User: The target is the DUF3846 domain-containing protein from Streptomyces. Its sequence is: MKHIGDAILITEDGTVITVNLPADRENFAAYTAAVLRCTTLEAFDLTDGVTVWLDEEGLGQWPYNALMDALGNLHGHTNSFHGPVLITGYSTHVQPLTTDQAIQLLKELNDAGA
The binder we start from, a 74-residue minibinder, is: DDRDYVEIILFLDEQVEVVIYDLETDEIIVEMNLLPGVNRLSIENKYPGLRIEVDGKTYDIEDLDADEIEIDAR

Predicted structure:
């Protein structure tokens, strides 16, 4: 698999799209706010080294994201997710998903959507 | 199929709304705002074709066998 993007976008309708992050990290917040069509971002730690980004006001603005909720459940979370989400790598700062992280997440999403 | 995803490369000169449709059903696959610059999207190769709408202009893609599909919307 040669075209594994830097991040995974999951729409509330269950569409999974991989995207490349801006080369310049200072553009991440603006890029992600545009992609998610929101003003203020919230970060949620999915698992070690992997972060979910979403609209901080998502509950009041967006429908339930069942596929993201299912992914969260696989990682032991009972949180409810609303609206589109962007999944990235994270250490001391946001970074692209590693190839192994992306492959594992895409597999989990495929299984959860079955 | 040798490829699980198709890559779409959009060249944009302003922040615009981008909507991607299933070309056969006209159902929306995704809609988002994208920033100026080079934007790379990978979409599962499971659609017969795509319609990509950039700020009202449409680009129909009927042959998804290409590794990369470039759209210059500047």
């Amino acid at each position: 698999m040669k075209h594994i993007g830097d991040a995974i976008l999951i729409t509330e309708d269950g569409t999974v799209i991989t995207v490349n992050l801006p080369a310049d990290r200072e553009n991440f917040a603006a890029y992600t706010a545009a992609v998610l069509r929101c003003t203020t971002l919230e970060a949620f730690d999915l698992t070690d080294g992997v972060t979910v980004w979403l609209d901080e006001e998502g509950l009041g603005q967006w429908p339930y994201n069942a596929l993201m909720d299912a992914l969260g459940n696989l990682h032991g979370h009972t949180n409810s997710f609303h609206g589109p989400v962007l999944i990235t790598g994270y250490s001391t700062h946001v970074q692209p998903l590693t190839t192994d992280q992306a492959i594992q997440l895409l597999k989990e999403l495929n299984d959860a959507g079955a | 199929d040798d490829r699980d995803y198709v890559e779409i490369i959009l060249f944009l000169d302003e922040q615009v709304e981008v909507v991607i449709y299933d070309l056969e059903t006209d159902e929306i696959i995704v809609e988002m705002n994208l920033l100026p610059g080079v934007n790379r999207l990978s979409i599962e190769n499971k659609y017969p074709g795509l319609r990509i709408e950039v700020d009202g202009k449409t680009y129909d893609i009927e042959d998804l066998d290409a590794d990369e599909i470039e759209i210059d919307a500047r």

Model: One caution applies throughout: the structures and the binding effects are all computed, not measured, and any of them could be mistaken.

User: The first candidate combines Y5F, N33I and L35I. In the baseline, binder Y5 on strand 1 only grazes target L106. N33 on strand 3 pairs backbone to backbone with target A34 and V35 and lies against A34, while L35 in the next loop rests on target A30 and Y31. Is complex formation with the target favoured or disfavoured by these edits?

Model: Disfavoured, and by a large margin in the prediction. The model no longer settles on a dependable placement for the binder, so there are no new contacts to read. One inference is that isoleucine, greasy and branched, is a poor stand-in for polar N33. The three edits came together, though, so none can be blamed alone. The baseline stays.

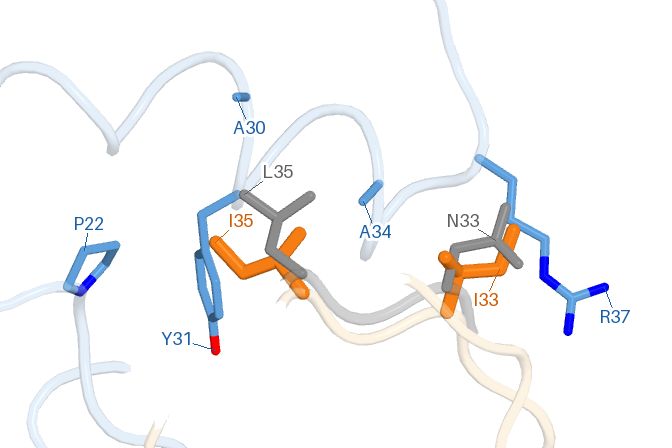
Close-up of N33I and L35I near target A30, Y31 and A34, with the old side chains in gray, the new ones in orange and the target's residues in blue. Throughout, dashed lines are the polar contacts of just the one model drawn; only those that persist from model to model count as bonds in the text.

User: Next, I29V, N39F and S42M go into the same baseline. I29 on strand 3 sits on target T15 and makes a backbone hydrogen bond to it. N39, at the start of strand 4, brushes target Y31, and S42 further along pairs backbone to backbone with target T18. Does this set cost us anything in binding to the target?

Model: Yes, much of the binding is predicted to be lost, and again no trustworthy pose comes out. A likely strain is bulk: methionine and phenylalanine are far larger than the serine and asparagine they replace. That is an inference about a group of edits, not a verdict on any one. The baseline is unchanged.

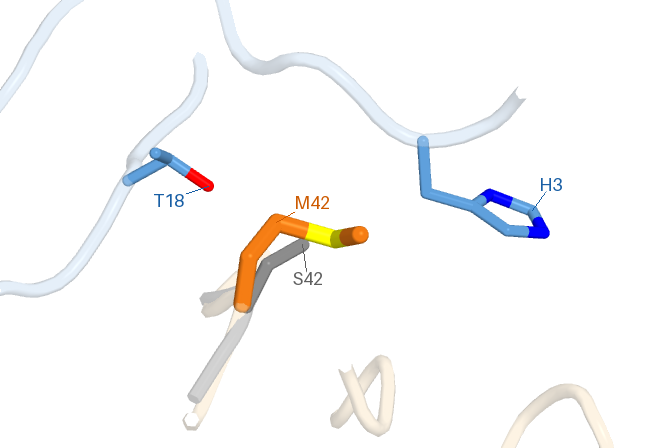
Close-up of S42M, with the variant laid onto the earlier design's pose, near target H3 and T18.

User: Now E7H, V30N and M32D. E7 on strand 1 has a glancing contact with target H3. On strand 3, V30 packs against target T11 and I17, and M32 against target V35. How does this variant compare with the baseline in its affinity for the target?

Model: It is predicted to fall far short, with no reliable bound arrangement. V30N and M32D put a polar and a charged side chain where greasy ones had faced I17 and V35, which probably weakens that contact. E7H changed at the same time, so its share is unknown. The baseline holds.

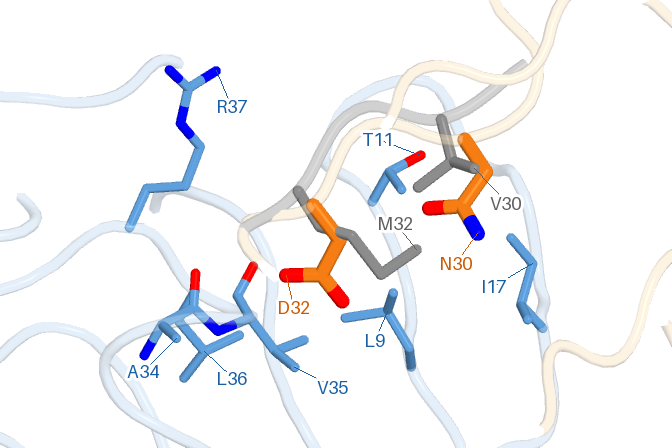
Close-up of V30N and M32D, with the variant laid onto the earlier design's pose, near target T11, I17 and V35.

User: A single edit this time: S42T. S42 has its backbone pairing with target T18 and nothing more. Would S42T hurt how this binder sticks to the target?

Model: No, it should help: the prediction is plainly better. T42 keeps the backbone pairing and adds a hydrogen bond to T18. Threonine keeps serine's hydroxyl and adds a methyl group, and that small extra bulk may steady the contact. Because this edit stands alone, the predicted gain belongs to it. The baseline now carries T42.

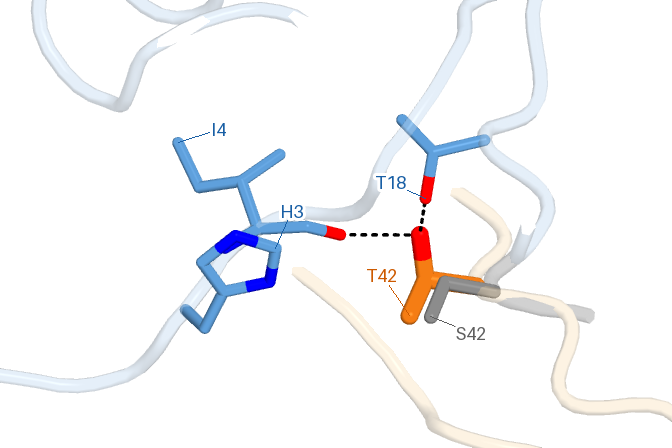
Close-up of S42T beside target T18, with H3 and I4 nearby.

User: On that baseline, consider I29M, E31A and R40H. I29 makes its backbone hydrogen bond to target T15, E31 on strand 3 forms a salt bridge with target R37, and R40 on strand 4 packs on target N20 and holds it through backbone hydrogen bonds. Could these edits cost the binder some of its grip on the target?

Model: Yes, the grip is predicted to loosen severely, and the pose is no longer dependable. E31A removes the side chain that reached R37, leaving nothing there to answer its positive charge. That is a plausible contributor, but I29M and R40H are tangled up in the same result. The baseline stays with T42.

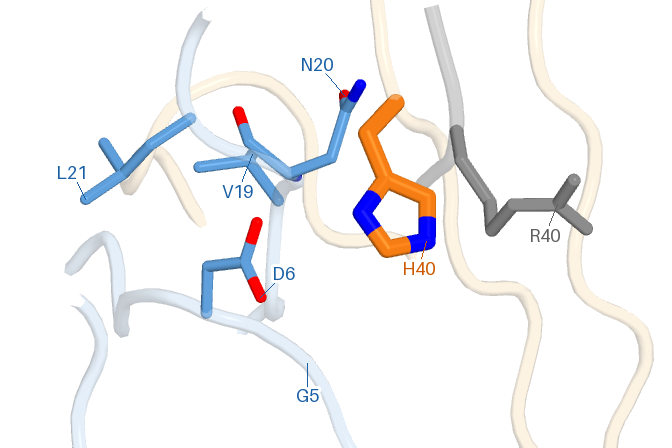
Close-up of R40H, with the variant laid onto the earlier design's pose, near target V19, N20 and L21.

User: What about I8V alone? I8 lies on strand 1 and has no lasting contact with the target. Should it be avoided?

Model: Yes, predicted binding drops sharply. V8 has no lasting target contact either, so the interface doesn't explain the fall. Valine is one carbon smaller, and the loss may come from within the binder's own fold, but that is a guess. The baseline is kept.

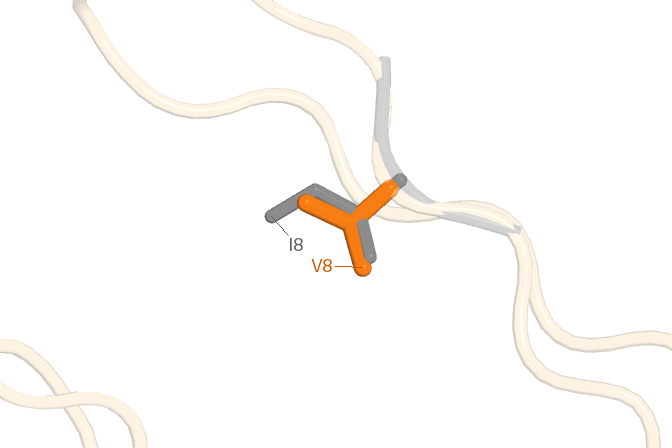
Close-up of I8V on strand 1, where no target residue is close enough to be drawn.

User: Two positions along the same strand, L10I swaps one greasy residue for another of equal size. L10 has no steady contact with the target. Is complex formation favoured or disfavoured?

Model: Neither; predicted formation is about the same. I10 also stays clear of the target, which fits a conservative swap away from the interface. With no gain to keep, the baseline still has L10.

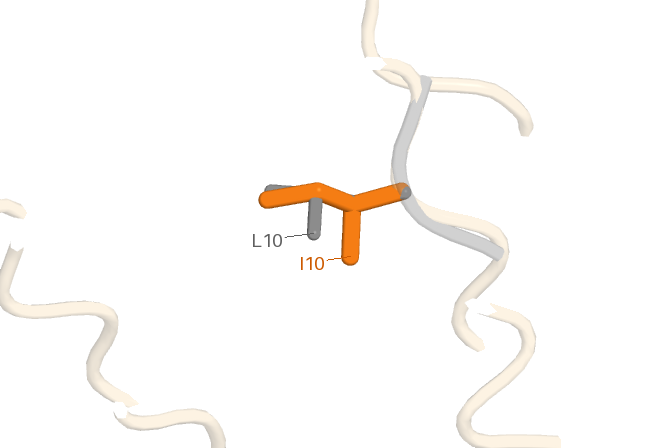
Close-up of L10I on strand 1, with no target residue near enough to be drawn.

User: Then R3P, N33Y and L35Y. R3, in the loop near the start, touches nothing on the target. N33 has its backbone pairing with target A34 and V35 and rests on A34, and L35 packs on target A30, Y31 and A34. Does this candidate cost us anything in binding?

Model: Yes, some binding is predicted to be lost, a plain drop and not a collapse. Y33 keeps the pairing with A34 but not with V35, and now also lies on R37. Y35 reaches N27, A30 and Y31 and adds a side-chain hydrogen bond to the backbone of Y31. The extra contacts don't pay off, perhaps because two large rings crowd a spot that had suited smaller residues. The baseline is unchanged.

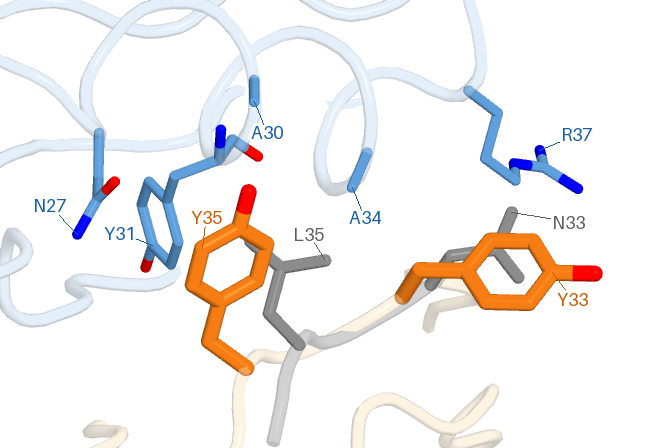
Close-up of N33Y and L35Y near target N27, A30, Y31, A34 and R37.

User: M32V comes alone. M32 makes only light contact in this baseline, with target L9, I17, V35 and R37. When you have a moment, how does the variant compare in its affinity for the target?

Model: It is predicted to fall far short of the baseline, and the bound pose is no longer dependable. Valine is greasy too, but shorter, so it probably fills less of the space between those residues. Since nothing else changed, the predicted loss can be pinned on this edit. M32 stays.

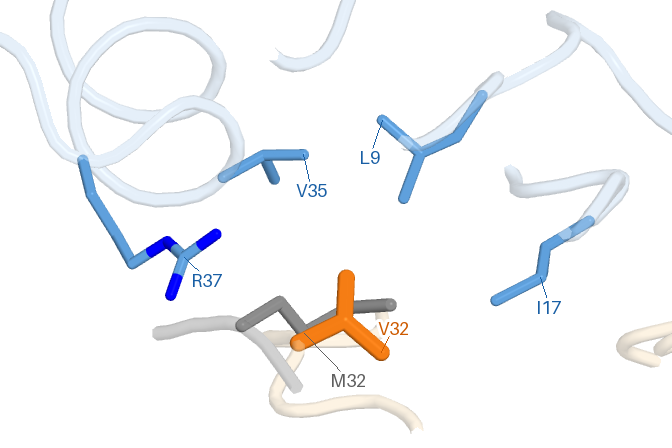
Close-up of M32V near target L9, I17, V35 and R37.

User: The next candidate has R3T, D4M and E31Q. R3 and D4 are loop residues with no steady target contact, and E31 holds the salt bridge with target R37. Would these edits hurt how the binder sticks to the target?

Model: No, they are predicted to help, by a plain margin. T3 and M4 still make no steady contact. Q31 gives up the salt bridge but continues to pack on R37, so the charge there seems not to be essential. The contacts don't show where the gain comes from, and the three edits can't be separated. All three enter the baseline.

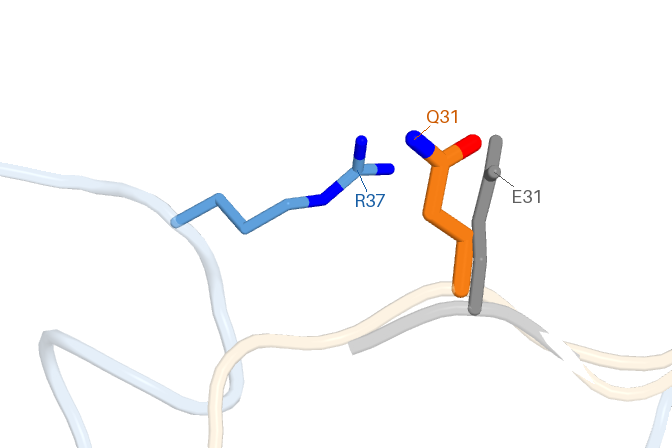
Close-up of E31Q beside target R37.

User: From there, try D2E, Y5Q and Q31F. D2, in the opening loop, now packs on target M1 and K2, with its side chain hydrogen bonded to the backbone of K2. Y5 has no steady contact, and Q31 lies on target R37. Could this cost the binder some of its grip?

Model: Yes, the predicted grip loosens badly. E2 loses the contacts D2 had, even though it keeps the negative charge, and Q5 gains none. F31 still packs on R37, but V30 comes away from T11 and N33 loses its backbone pairing with A34. The ring at 31 may disturb its neighbours through its bulk, though the other edits could share the blame. The baseline stays.

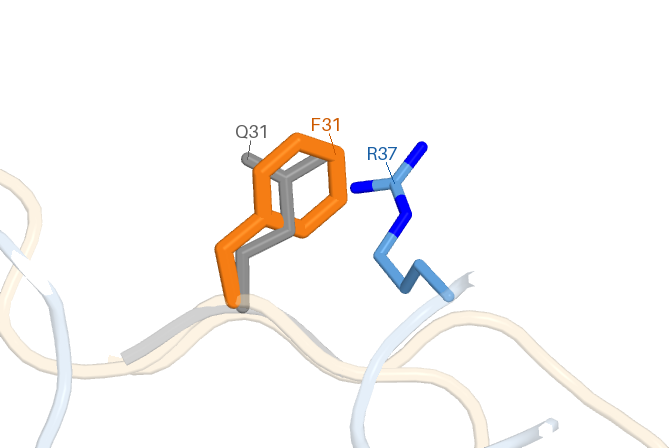
Close-up of Q31F beside target R37.

User: Now V30A, T42K and I43Y. V30 packs on target T11 and I17, T42 has its backbone pairing and extra hydrogen bond with target T18, and I43, next along strand 4, lightly touches target I17. Should this set be avoided?

Model: Yes, predicted binding drops steeply, with no pose to rely on. Alanine is smaller than valine and would leave less greasy surface against T11 and I17, which is one likely reason. T42K and I43Y came with it, so the loss can't be divided among them. The baseline is kept.

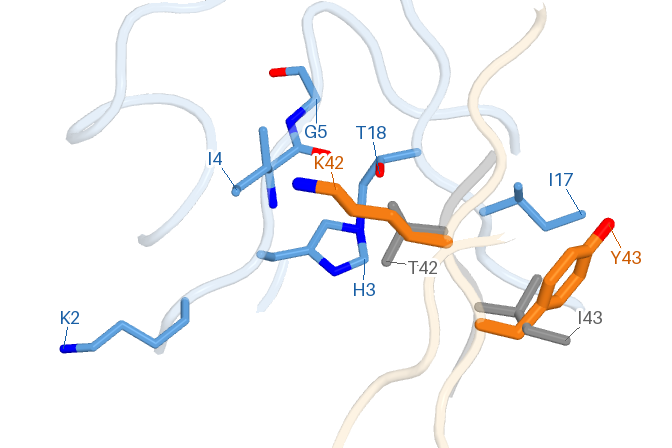
Close-up of T42K and I43Y, with the variant laid onto the earlier design's pose, near target H3, I17 and T18.

User: Another triple: Y5E, L34E and I43M. Y5 has no steady contact, L34 at the end of strand 3 just reaches target V35, and I43 touches target I17 lightly. Is complex formation favoured or disfavoured?

Model: Strongly disfavoured, according to the prediction. E5 finds no contact, E34 brushes Y31 and V35, and M43 touches V16 and I17. L41 gains packing on I17, while T42 keeps its backbone pairing but loses the extra hydrogen bond to T18. Putting a charge at 34, beside greasy V35, is a plausible weak point, though not an isolated one. The baseline holds.

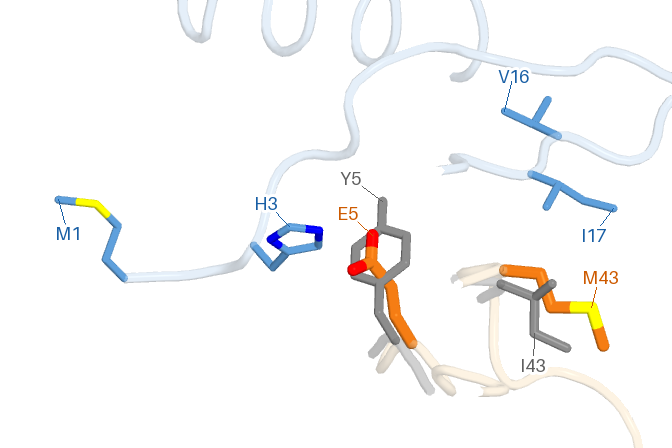
Close-up of Y5E and I43M near target M1, H3, V16 and I17.

User: Next come Q31R, L35F and T42D. Q31 packs on target R37, L35 on target A30, Y31 and A34, and T42 has both kinds of hydrogen bond with target T18. Does this cost us anything in binding?

Model: Yes, a large loss is predicted. R31 still lies on R37, but now two positive charges sit close together, and their repulsion is the clearest likely reason. F35 keeps A30 and Y31 but not A34. D42 retains the hydrogen bonds to T18 and packs on it as well, so its contacts show no fault. The baseline is unchanged.

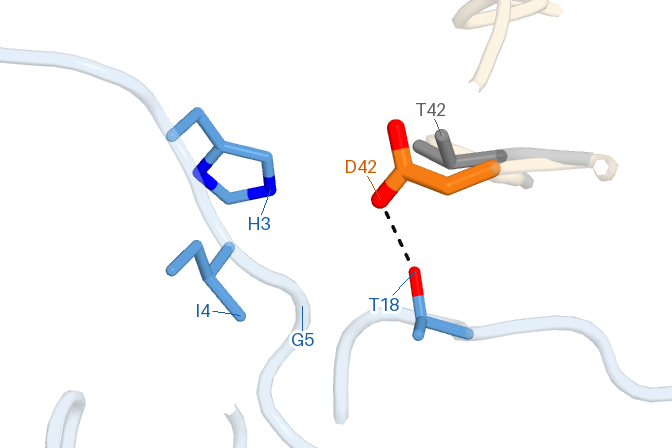
Close-up of T42D near target H3, I4, G5 and T18.

User: Then D2Q, Q15M and N39Q. D2 has its contacts with target M1 and K2, Q15 in a loop skims target A34, and N39 skims target N20 and Y31. How does this variant compare with the baseline in affinity?

Model: It is predicted to fall far short. M15 and Q39 touch just what their predecessors did, but Q2 loses M1 and K2 altogether. Glutamine has no negative charge to offer near K2, which may matter. The edits were still made together, so this remains a suspicion. The baseline stays.

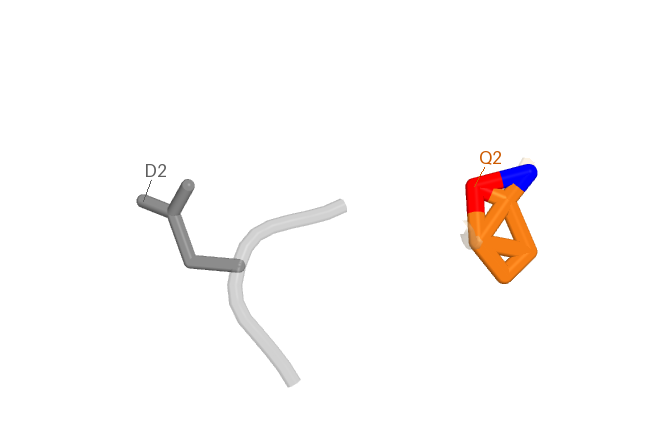
Close-up of D2Q, with the old binder laid onto the new pose and no target residue close enough to be drawn.

User: Consider Y5D, N33L and L41H. Y5 has no steady contact, N33 pairs with target A34 and V35 and lies on A34, and L41 in the middle of strand 4 packs on target V19. Would these edits hurt how the binder sticks?

Model: Yes, they are predicted to hurt a great deal, and no dependable pose remains. L41H swaps a greasy side chain for a more polar one against V19, a likely mismatch. N33L and Y5D may contribute as well. The baseline is kept.

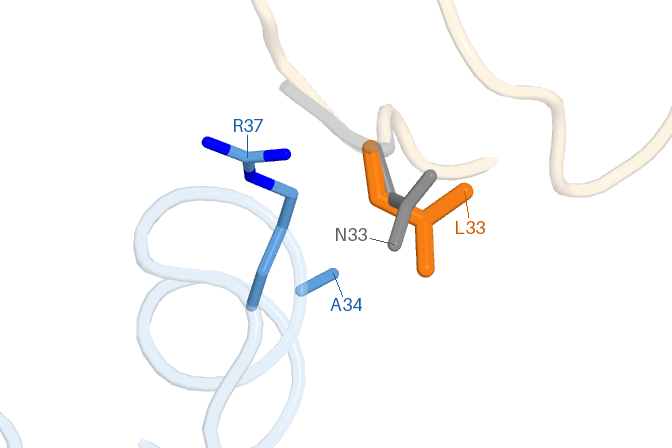
Close-up of N33L, with the variant laid onto the earlier design's pose, near target A34 and R37.

User: Now D2R, D26G and R40I. D2 contacts target M1 and K2, D26 sits in a loop away from the target, and R40 packs on target N20 and is tied to it by backbone hydrogen bonds. Could this cost the binder some of its grip?

Model: Yes, the predicted grip loosens greatly. I40 keeps everything R40 had with N20. R2 has no steady contact, and its positive charge would be unwelcome near K2, a likely part of the trouble. G26 still touches nothing. Elsewhere, V30 leaves T11, Q31 leaves R37, and N33 trades its backbone pairing with A34 for a side-chain hydrogen bond to that residue's backbone. The baseline stays, R40 included.

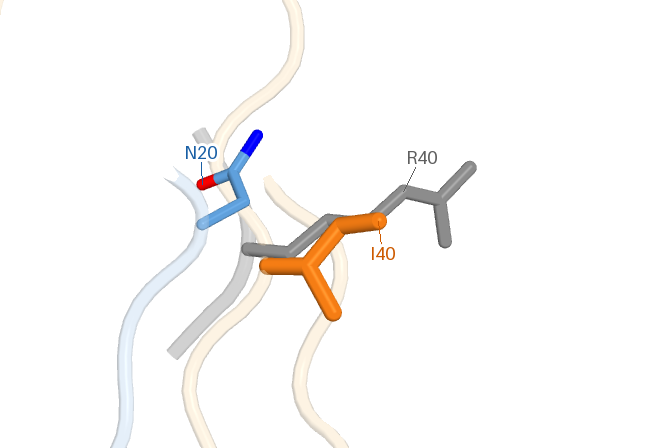
Close-up of R40I beside target N20.

User: What of N39H, R40I and I43M together? N39 lightly touches target N20 and Y31, R40 has its packing and backbone hydrogen bonds with target N20, and I43 just meets target I17. Should this set be avoided?

Model: No, it is predicted to boost binding, by a plain margin. H39 now packs on Y31, and I40 keeps its hold on N20 while also packing on H3. M43 lightly touches V16 and I17. T42 loses its extra hydrogen bond to T18, but not its backbone pairing. A likely help is H39's aromatic ring against that of Y31, though the three edits can't be told apart. All three join the baseline.

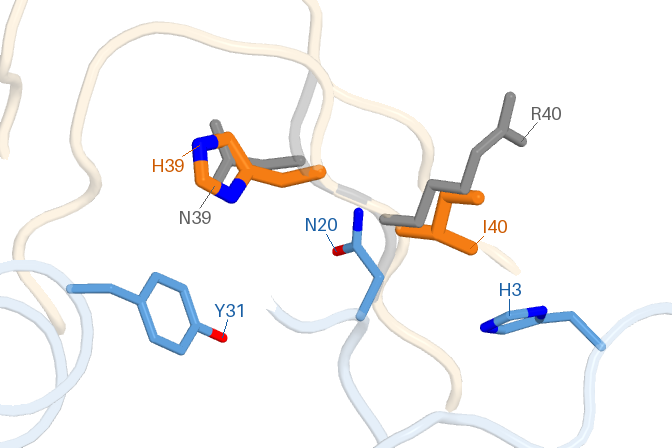
Close-up of N39H and R40I near target H3, N20 and Y31.

User: So which design is the best overall, and how does it compare with the start?

Model: It is this last one, with T3, M4, Q31, H39, I40, T42 and M43. It is predicted to bind far better than the start, through a confidently modelled interface. Its sequence is: DDTMYVEIILFLDEQVEVVIYDLETDEIIVQMNLLPGVHILTMENKYPGLRIEVDGKTYDIEDLDADEIEIDAR

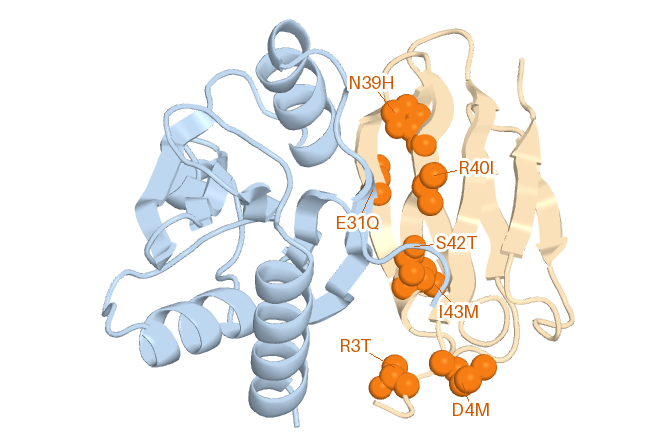
The whole final complex, with the target in pale blue, the binder in pale orange and the side chains that differ from the start as orange spheres.

User: What does this target want from a binder, then?

Model: The predictions favor two neighbouring binder strands, 3 and 4, laid along the target's own strand and helix, held by backbone hydrogen bonds and filled in with well-fitted side chains.

On strand 3, keep I29 at T15 and V30 on T11 and I17; the replacements tried at both fell in losing groups. Keep M32 by V35, where even valine alone is predicted to be costly. N33 should stay asparagine, since isoleucine, leucine and tyrosine all appeared in losing sets. L35 suits A30, Y31 and A34 better than any group with isoleucine, tyrosine or phenylalanine there.

At 31, facing R37, glutamine works in the final design, with hydrogen bonds and packing. Avoid a positive charge there; alanine and phenylalanine also came with losses.

On strand 4, T42 is the clearest gain, though its extra hydrogen bond isn't essential. L41 offers V19 a greasy partner. H39 on Y31 and I40 on H3 and N20 look good together, but I40 also appeared in a losing set, so it depends on its company.

Near the target's first residues, the final design has Y5 on M1 and a salt bridge from D67 to K2. Changes at D2 always came with losses, but never alone, so its role is unsettled. Lastly, don't treat residues away from the target as free to change: I8V alone is predicted to be very damaging, while L10I makes little difference.